# Side-chain swaps in an antibody Fv against a bacterial 3-oxoacyl-ACP synthase

The surface this Fv covers on its target, a bacterial 3-oxoacyl-ACP synthase, consists of a helical face, a neighboring strand and the loops around them. It is rich in aspartate and glutamate, with nonpolar side chains in between. All structures and binding effects described here are computed, and none has been measured.

Target sequence, possibly a single domain: MTLPKFLLADNSNFPEDIFVLHTEFPRFVINLKDDEIEWFEDLTGEKEEDIATELADLMDKAGAFYDEEIKQYE

Starting Fv: VH: EVQLQQSGAELARPGASVKLSCKASGYTMFLDSIQWVKQRPGQGLEWIGAISFYRGKARYIQNFKGKATLTADKSSSTAYMQLSSLASEDSAVYYCARHNILTKSYNIDYWGQGTSVTVSS VL: DIVMTQSPASLSMAIGEKVTIRCITSTDAGRNLNWYQQKPGEPPKLLISEANKLRPGVPSRFSSSGYGTDFVFTIENMLSEDVADYYCLQYESRTQTFGGGTKLEIK

Predicted complex (target, then binder):
Amino acid sequence: MTLPKFLLADNSNFPEDIFVLHTEFPRFVINLKDDEIEWFEDLTGEKEEDIATELADLMDKAGAFYDEEIKQYE
Amino acid sequence: EVQLQQSGAELARPGASVKLSCKASGYTMFLDSIQWVKQRPGQGLEWIGAISFYRGKARYIQNFKGKATLTADKSSSTAYMQLSSLASEDSAVYYCARHNILTKSYNIDYWGQGTSVTVSS
Amino acid sequence: DIVMTQSPASLSMAIGEKVTIRCITSTDAGRNLNWYQQKPGEPPKLLISEANKLRPGVPSRFSSSGYGTDFVFTIENMLSEDVADYYCLQYESRTQTFGGGTKLEIK
Repeated sequence: MTLPKFLLADNSNFPEDIFVLHTEFPRFVINLKDDEIEWFEDLTGEKEEDIATELADLMDKAGAFYDEEIKQYE
Repeated sequence: EVQLQQSGAELARPGASVKLSCKASGYTMFLDSIQWVKQRPGQGLEWIGAISFYRGKARYIQNFKGKATLTADKSSSTAYMQLSSLASEDSAVYYCARHNILTKSYNIDYWGQGTSVTVSS
Repeated sequence: DIVMTQSPASLSMAIGEKVTIRCITSTDAGRNLNWYQQKPGEPPKLLISEANKLRPGVPSRFSSSGYGTDFVFTIENMLSEDVADYYCLQYESRTQTFGGGTKLEIK
């Protein structure tokens, strides 16, 4: 199965949180409530500056994905 | 290598407000969260809260909700903390700090020099 | 918010003795606990991250162990430069908490 690049995730114990999963390298989940990221990758040896630029783009895409998804419920 | 430079000492009267600043340098701070820590003279460390440069989202420990307000300006790479309704117990050194974005969140390992706030009658 | 109980509050040790400091968390913190050293007039310095990972440049006489709710910090063979305040920090929850601190002095 080929995964979409982004998935919306939910957990009923966290009803106010907005989780977006990035399914390709570098894999992470972002909580759009507070913009916190948790990695599913070992990034040892990477430079902060290199990852920061790519991550900023991915966070923008994750937010845009969520905004588009919620239009289905309006 | 990010350096955190904090604003200078503040002297304030009870009931006033102060706004402390924390400027990040060394690279673009679009993703970093700046964390704030209080230390009263001869006392321990208290975590106040954190703010993300990305969209300015902040979170606070319960004791500082209503006391501290965190904001961030991405264009100047500067985070701010406003302390309101100042009282003597707000006299302290306030640190800003950050973690390395490549690790688990909240490995606070880069600290500013601290800003002293003195509230006197 | 997770409650941190750090003990002892103060400790006087002779040079060469073993220092032991404990932190107990109110809920399971996994490995999400750091140890900091603070010398007078300075910001805290991170010594140990993720419960037992010694930071680069930190002497090997420092160590820590623990998982979940019970964590122990150790200095083997105390030196005079180890006189400082020590703090644990949990980061399991989205709000962090420091332990109350331990003042370490020369006996």

H: and L: mark the binder's heavy and light chains, and residues without a prefix belong to the target. Numbering is sequential along each chain and follows no antibody scheme. Each mutant is built on, and compared with, the best design so far, called the baseline.

## 1. H:L31V

H:L31, in CDR-H1, rests against A52, L55, A56 and M59 on the helical face. Swapping it for valine leaves the Fv a stronger predicted binder, and this mutant becomes the baseline.

Valine covers the same patch. H:Y27 gains contact with E48 and A52, H:S52 hydrogen-bonds to D35, and the acidic H:D32 no longer crowds E48, although hydrogen bonds to D60 and E38 disappear. The shorter side chain probably lets the loop settle more comfortably.

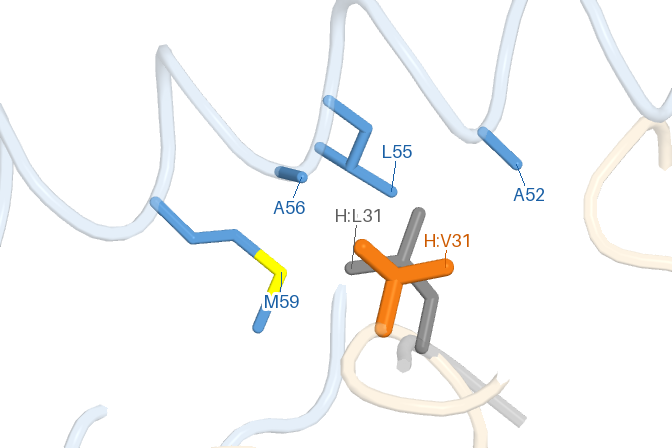
H:L31V, with the old side chain in gray, the new one in orange, and target residues A52, L55, A56 and M59 in blue. Throughout, dashed lines are the polar contacts of just the one model drawn; the text goes by what most predictions agree on, which may be fewer bonds.

## 2. H:Y106F and L:S93R

H:Y106, in CDR-H3, lies against E36, while L:S93, in CDR-L3, has no lasting contact. The predicted effect of the pair on binding is positive, so both are carried forward.

H:F106 lets go of E36, and L:R93 just grazes F14. Elsewhere, H:Y54 regains hydrogen bonding to D60 and H:M29 meets A52, while some bonds to I37 and E48 are lost. Extra positive charge may suit this acidic target, but neither swap can be credited alone.

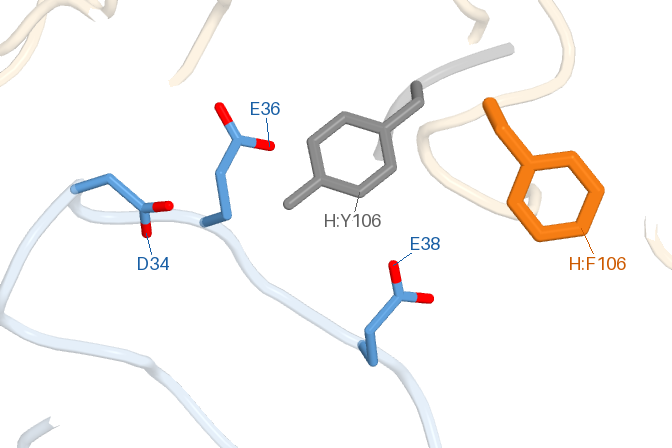
H:Y106F beside target residues D34, E36 and E38.

## 3. H:T28N

H:T28 sits in CDR-H1 without consistently touching the target. The predicted outcome for H:T28N is a large loss of affinity.

The mutant has no reliable placement on the target, and contacts don't explain why. Threonine may help shape the loop.

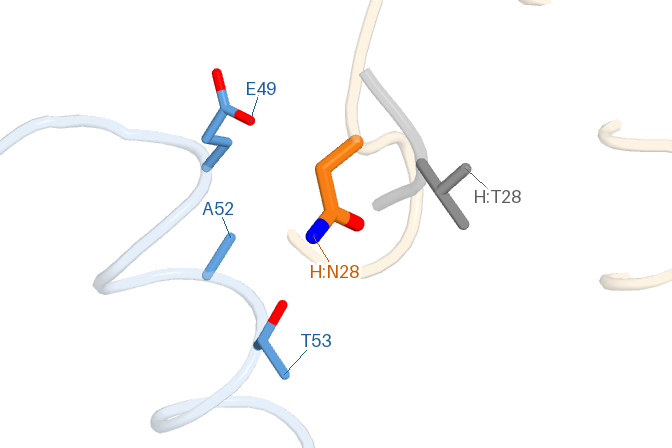
H:T28N with target residues E49, A52 and T53.

## 4. H:Y27R and H:L102I

H:Y27, in CDR-H1, hydrogen-bonds to E48 and leans on E48 and E49. H:L102, in CDR-H3, nestles among L43, E46, K47, E48 and I51. This mutant's modelled affinity appears far lower than the baseline's.

No trustworthy complex emerges. Losing the aromatic ring could be responsible, as could moving the leucine's branch closer to the backbone; the pair doesn't separate them.

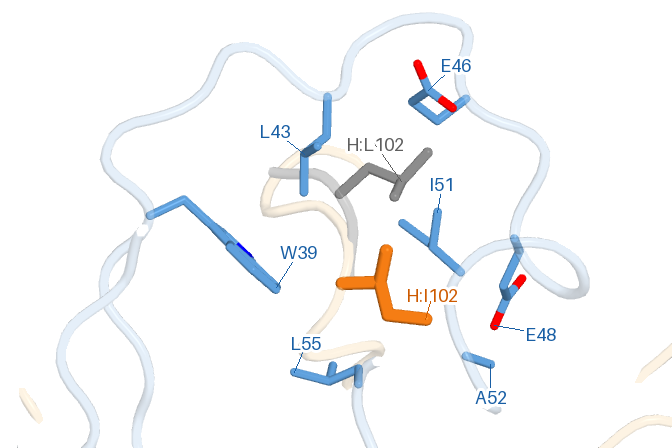
H:L102I among target residues including W39, L43, E46, E48 and I51.

## 5. H:T28N and H:I101L

The swap at H:T28, which has no stable partner, now joins one in CDR-H3. H:I101 hydrogen-bonds through its backbone to W39 and E48, and packs against E48, I51 and A52. In predicted binding, the mutant badly underperforms the baseline.

Its position on the target is uncertain. H:T28N alone already has that effect, so this says little about H:I101L.

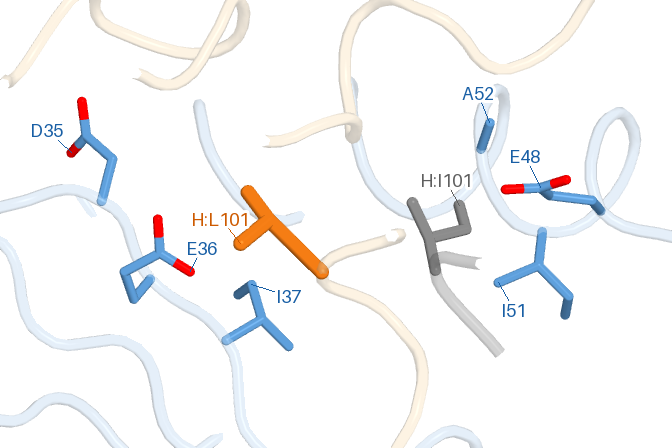
H:I101L laid onto the earlier design's pose, with target residues including I37, E48, I51 and A52.

## 6. H:I101L

Here only H:I101 changes, at its site by W39, E48, I51 and A52. Leucine leaves the Fv a much weaker predicted binder.

Again there is no convincing bound arrangement. Since leucine and isoleucine are isomers, shape is the likely issue: branching at the beta carbon may both fit the site and hold the backbone in position for its hydrogen bonds.

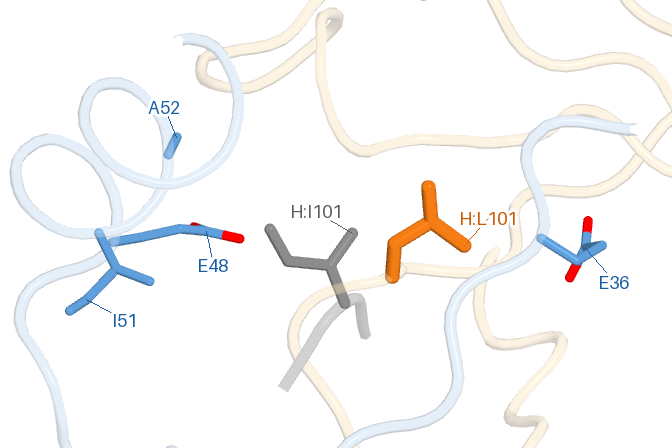
H:I101L with target residues E36, E48, I51 and A52.

## 7. H:I101L and L:Y91F

The same CDR-H3 swap is paired with removal of the hydroxyl from L:Y91, a CDR-L3 residue that brushes E38. The computed effect on binding is strongly negative.

The Fv cannot be placed with confidence. H:I101L is enough to account for that, and L:Y91F offers no rescue.

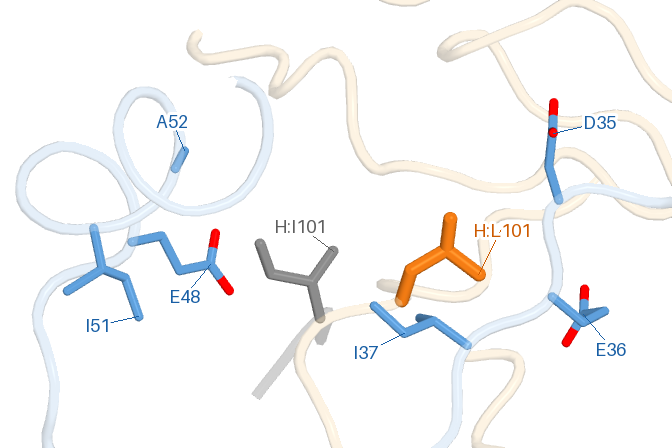
H:I101L near target residues D35, E36, I37, E48, I51 and A52.

## 8. H:H99R

H:H99, in CDR-H3, makes only glancing contact with E48. For arginine here, the prediction is a loss of affinity.

H:R99 forms a salt bridge with E36, and H:I101 picks up I37. However, E48 loses its salt bridge to H:R98, along with its hydrogen bond and packing with H:I101. The new charge pair seems to cost more than it brings.

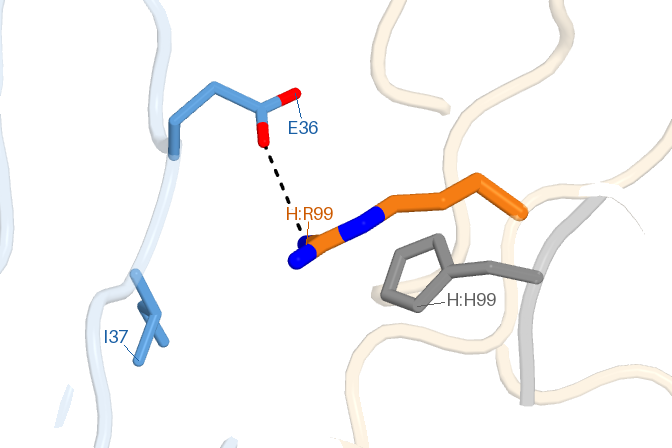
H:H99R beside target residues E36 and I37.

## 9. H:V31Y

Tyrosine replaces the valine that covers A52, L55, A56 and M59. Compared with the baseline, expected affinity looks much lower.

The Fv shifts, and H:Y31 retains only M59. H:Y27 loses its hydrogen bond to E48, as does H:S33 to E36. With valine ahead of both leucine and tyrosine, this patch apparently prefers a compact nonpolar group.

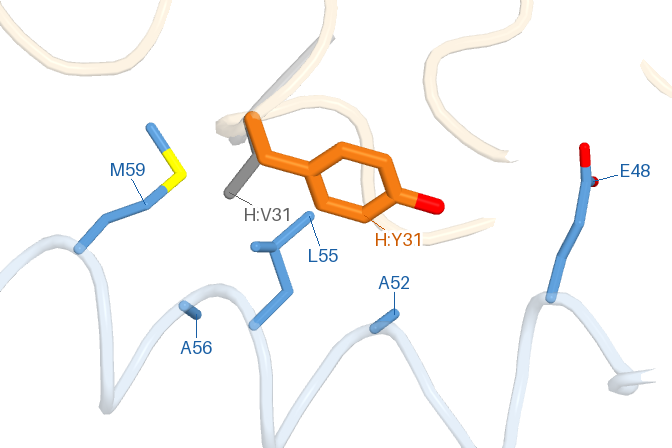
H:V31Y with target residues E48, A52, L55, A56 and M59.

## 10. H:Y54F

H:Y54, in CDR-H2, lies against D35 and M59 and hydrogen-bonds to D60 and to the backbone of M59 and D60. The phenylalanine mutant's modelled binding falls short of the baseline's.

The ring still packs, now against I30, D35, M59 and D60, but its hydrogen bonds are gone. H:R55 gains a salt bridge to D67 and loses its bond to the L32 backbone. The hydroxyl probably anchors the ring in a way that added packing cannot replace.

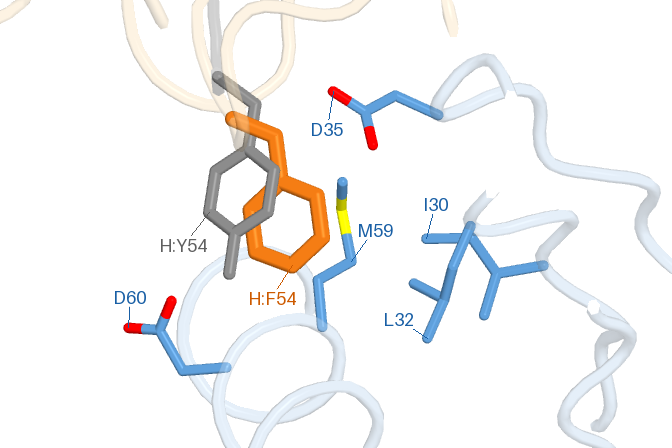
H:Y54F among target residues I30, L32, D35, M59 and D60.

## 11. H:R55N

H:R55, also in CDR-H2, forms a salt bridge with D35 and hydrogen-bonds to the L32 backbone. The computed outcome for asparagine is a steep loss of affinity.

There is no dependable pose to inspect. Asparagine lacks the charge to pair with D35 and is probably too short to reach L32.

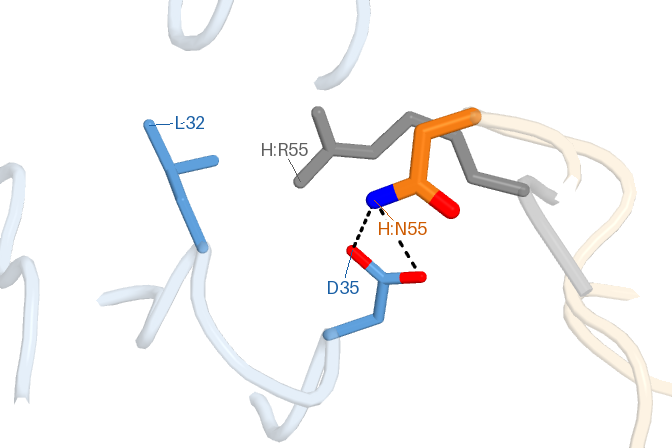
H:R55N with target residues L32 and D35.

## 12. H:L102A

This swap trims the leucine lodged among L43, E46, K47, E48 and I51, where a target loop meets the helix. It leaves the Fv a far weaker binder in the prediction.

The pose moves, and alanine only skims W39, L43, I51, A52 and L55. H:Y54 gives up its bonds to D60 and meets I30, L32 and G63. Leucine's bulk likely keeps the wider interface in register.

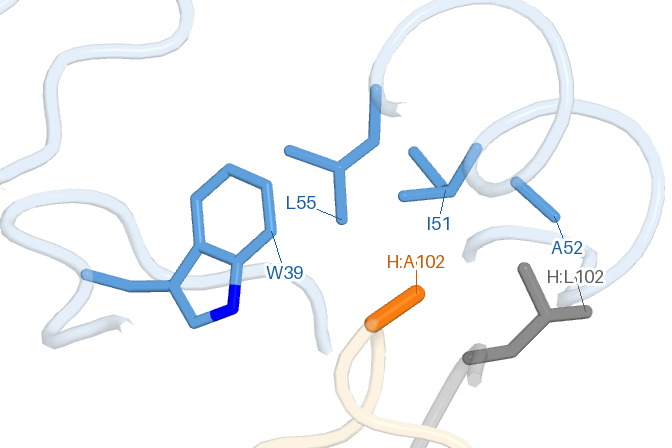
H:L102A, with the old binder laid onto the new pose, beside target residues W39, I51, A52 and L55.

## 13. H:K57D and L:R93Y

H:K57, in CDR-H2, rests on D34, and L:R93 lightly touches F14. Together the swaps have a negative effect on predicted binding.

H:D57 engages K33 through a salt bridge and a backbone hydrogen bond, while L:Y93 finds no steady partner. The Fv shifts, taking H:V31 off A56 and M59. Making the binder more negative plausibly works against it on an acidic surface, though each swap's share is unknown.

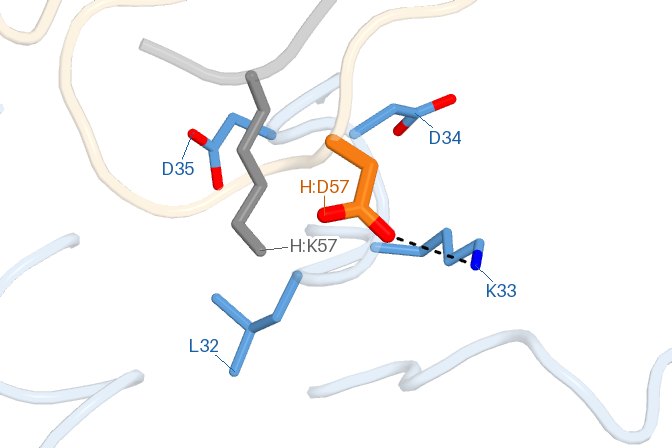
H:K57D alongside target residues L32, K33, D34 and D35.

## 14. H:F30K

H:F30, in CDR-H1, sits against A56 on the helix. The lysine mutant's computed affinity appears higher than the baseline's, and it becomes the new baseline.

H:K30 hydrogen-bonds to T53. The H:Y27 bond to E48, the H:M29 contact with A52 and the L:R94 salt bridge to D17 all drop out, so contacts alone hardly explain the gain. A flexible cation may suit the acidic surroundings better than a phenyl ring.

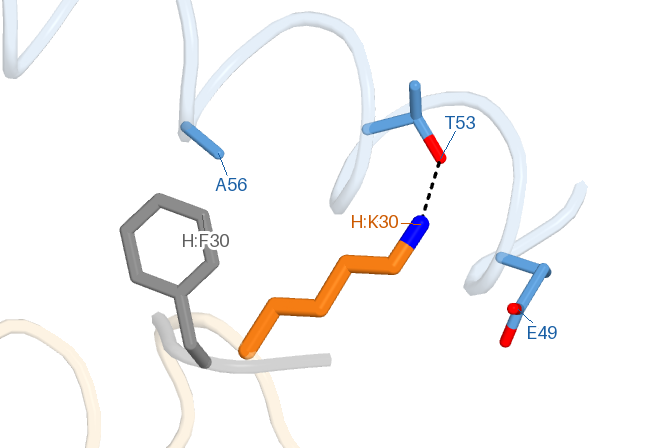
H:F30K with target residues E49, T53 and A56.

## 15. L:Q96V

L:Q96, in CDR-L3, has no persistent contact with the target. The valine mutant's predicted binding roughly parallels the baseline's, and the swap is not kept.

Valine doesn't engage the target either, and L:R94 loses its packing against K33. The position is probably too remote for this change to matter much.

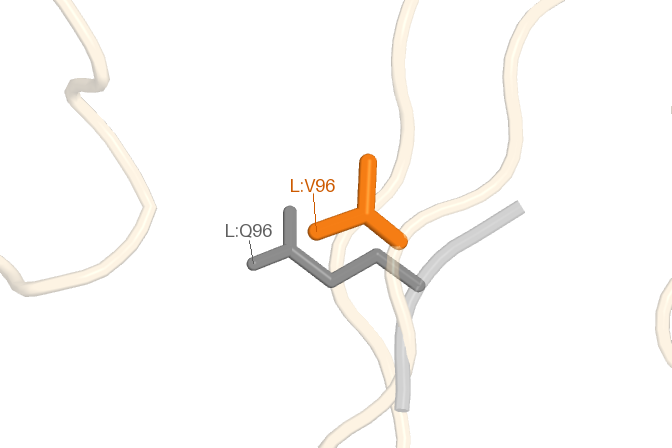
L:Q96V, with no target residue close enough to be drawn.

## 16. H:S33N and H:K104L

H:S33, in CDR-H1, hydrogen-bonds to E36, and H:K104, in CDR-H3, grazes E38 and W39. The swaps leave the Fv a weaker predicted binder.

Both new residues keep those contacts, and H:L102 adds one with K47, so the contacts offer no clear explanation. Lost positive charge near E38 or extra bulk beside E36 could contribute.

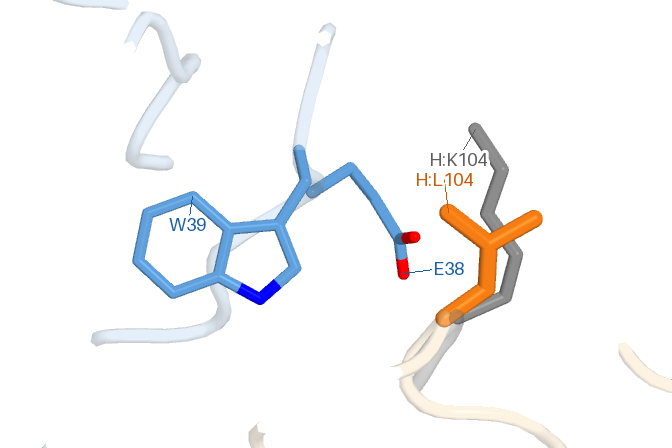
H:K104L next to target residues E38 and W39.

## 17. H:I101L

This swap returns on the baseline carrying H:K30, where H:I101 still bonds to W39 and E48 and packs against E48, I51 and A52. Its expected effect on binding is sharply negative.

Once more no credible complex results, suggesting that the need for isoleucine's shape holds in both backgrounds.

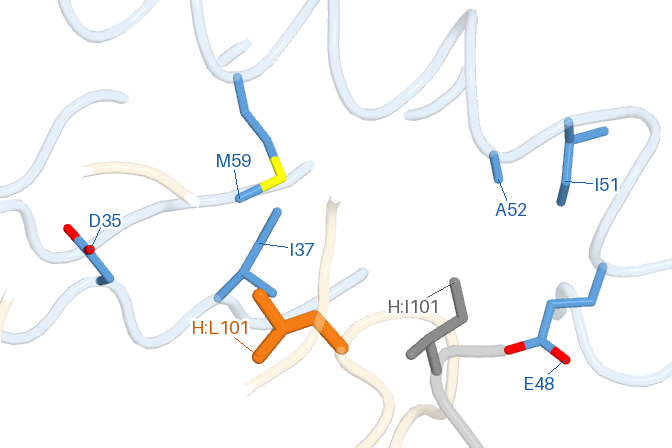
H:I101L with target residues including I37, E48, I51 and A52.

## 18. H:H99R

H:H99, still in faint contact with E48, is also swapped on the newer baseline. The predicted outcome is reduced affinity.

Arginine now forms salt bridges with E36 and E38 and hydrogen-bonds to the I37 backbone. Meanwhile H:I101 loses its backbone bond to E48 and its contact with I51, and H:S105 loses a bond to E38. Both H:H99R mutants break the bond between H:I101 and E48, which makes disturbance of that neighbor the likely cost.

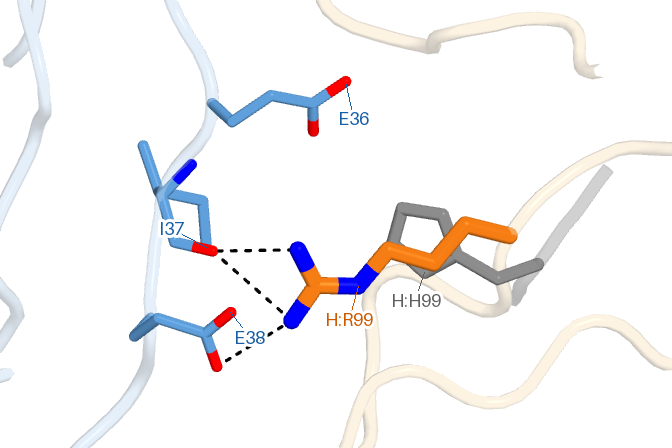
H:H99R with target residues E36, I37 and E38.

## The final design

The best design overall is mutant 14, which carries H:F30K, H:L31V, H:Y106F and L:S93R. It is predicted to bind far better than the starting Fv, and its interface is modelled with confidence.

Final Fv: VH: EVQLQQSGAELARPGASVKLSCKASGYTMKVDSIQWVKQRPGQGLEWIGAISFYRGKARYIQNFKGKATLTADKSSSTAYMQLSSLASEDSAVYYCARHNILTKSFNIDYWGQGTSVTVSS VL: DIVMTQSPASLSMAIGEKVTIRCITSTDAGRNLNWYQQKPGEPPKLLISEANKLRPGVPSRFSSSGYGTDFVFTIENMLSEDVADYYCLQYERRTQTFGGGTKLEIK

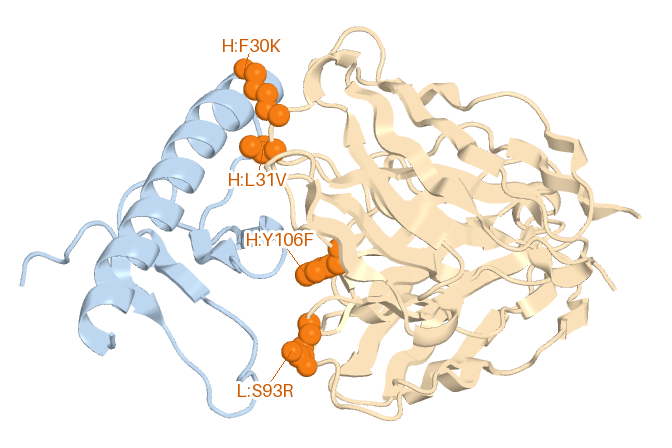
The whole final complex, with the target in pale blue, the binder in pale orange and side chains that differ from the start as orange spheres.

## What this target wants from a binder

The predictions favor an interface carried mainly by the heavy chain, with closely fitted nonpolar side chains along the helix. That means a compact H:V31 on A52, L55, A56 and M59, a beta-branched H:I101 with its backbone bonded to W39 and E48, and a full-sized H:L102 beside L43 and I51.

Around that core, they favor hydrogen-bond donors and positive charge: the H:Y54 hydroxyl at M59 and D60, the long, charged H:R55 at D35, and H:K30 at T53. The final model also pairs H:R59 with E36, H:R98 with E48 and L:R94 with D34, though no swap tests those positions.

They disfavor a bulky ring in place of H:V31, leucine in place of H:I101, and shortening H:L102 or H:R55. Asparagine in place of H:T28 also fares badly, despite that residue's lack of steady contact. Both paired swaps that remove positive charge lower predicted affinity, but added charge is no guarantee either: as H:H99R suggests, a new salt bridge is best avoided when it loosens the hold of CDR-H3 on E48.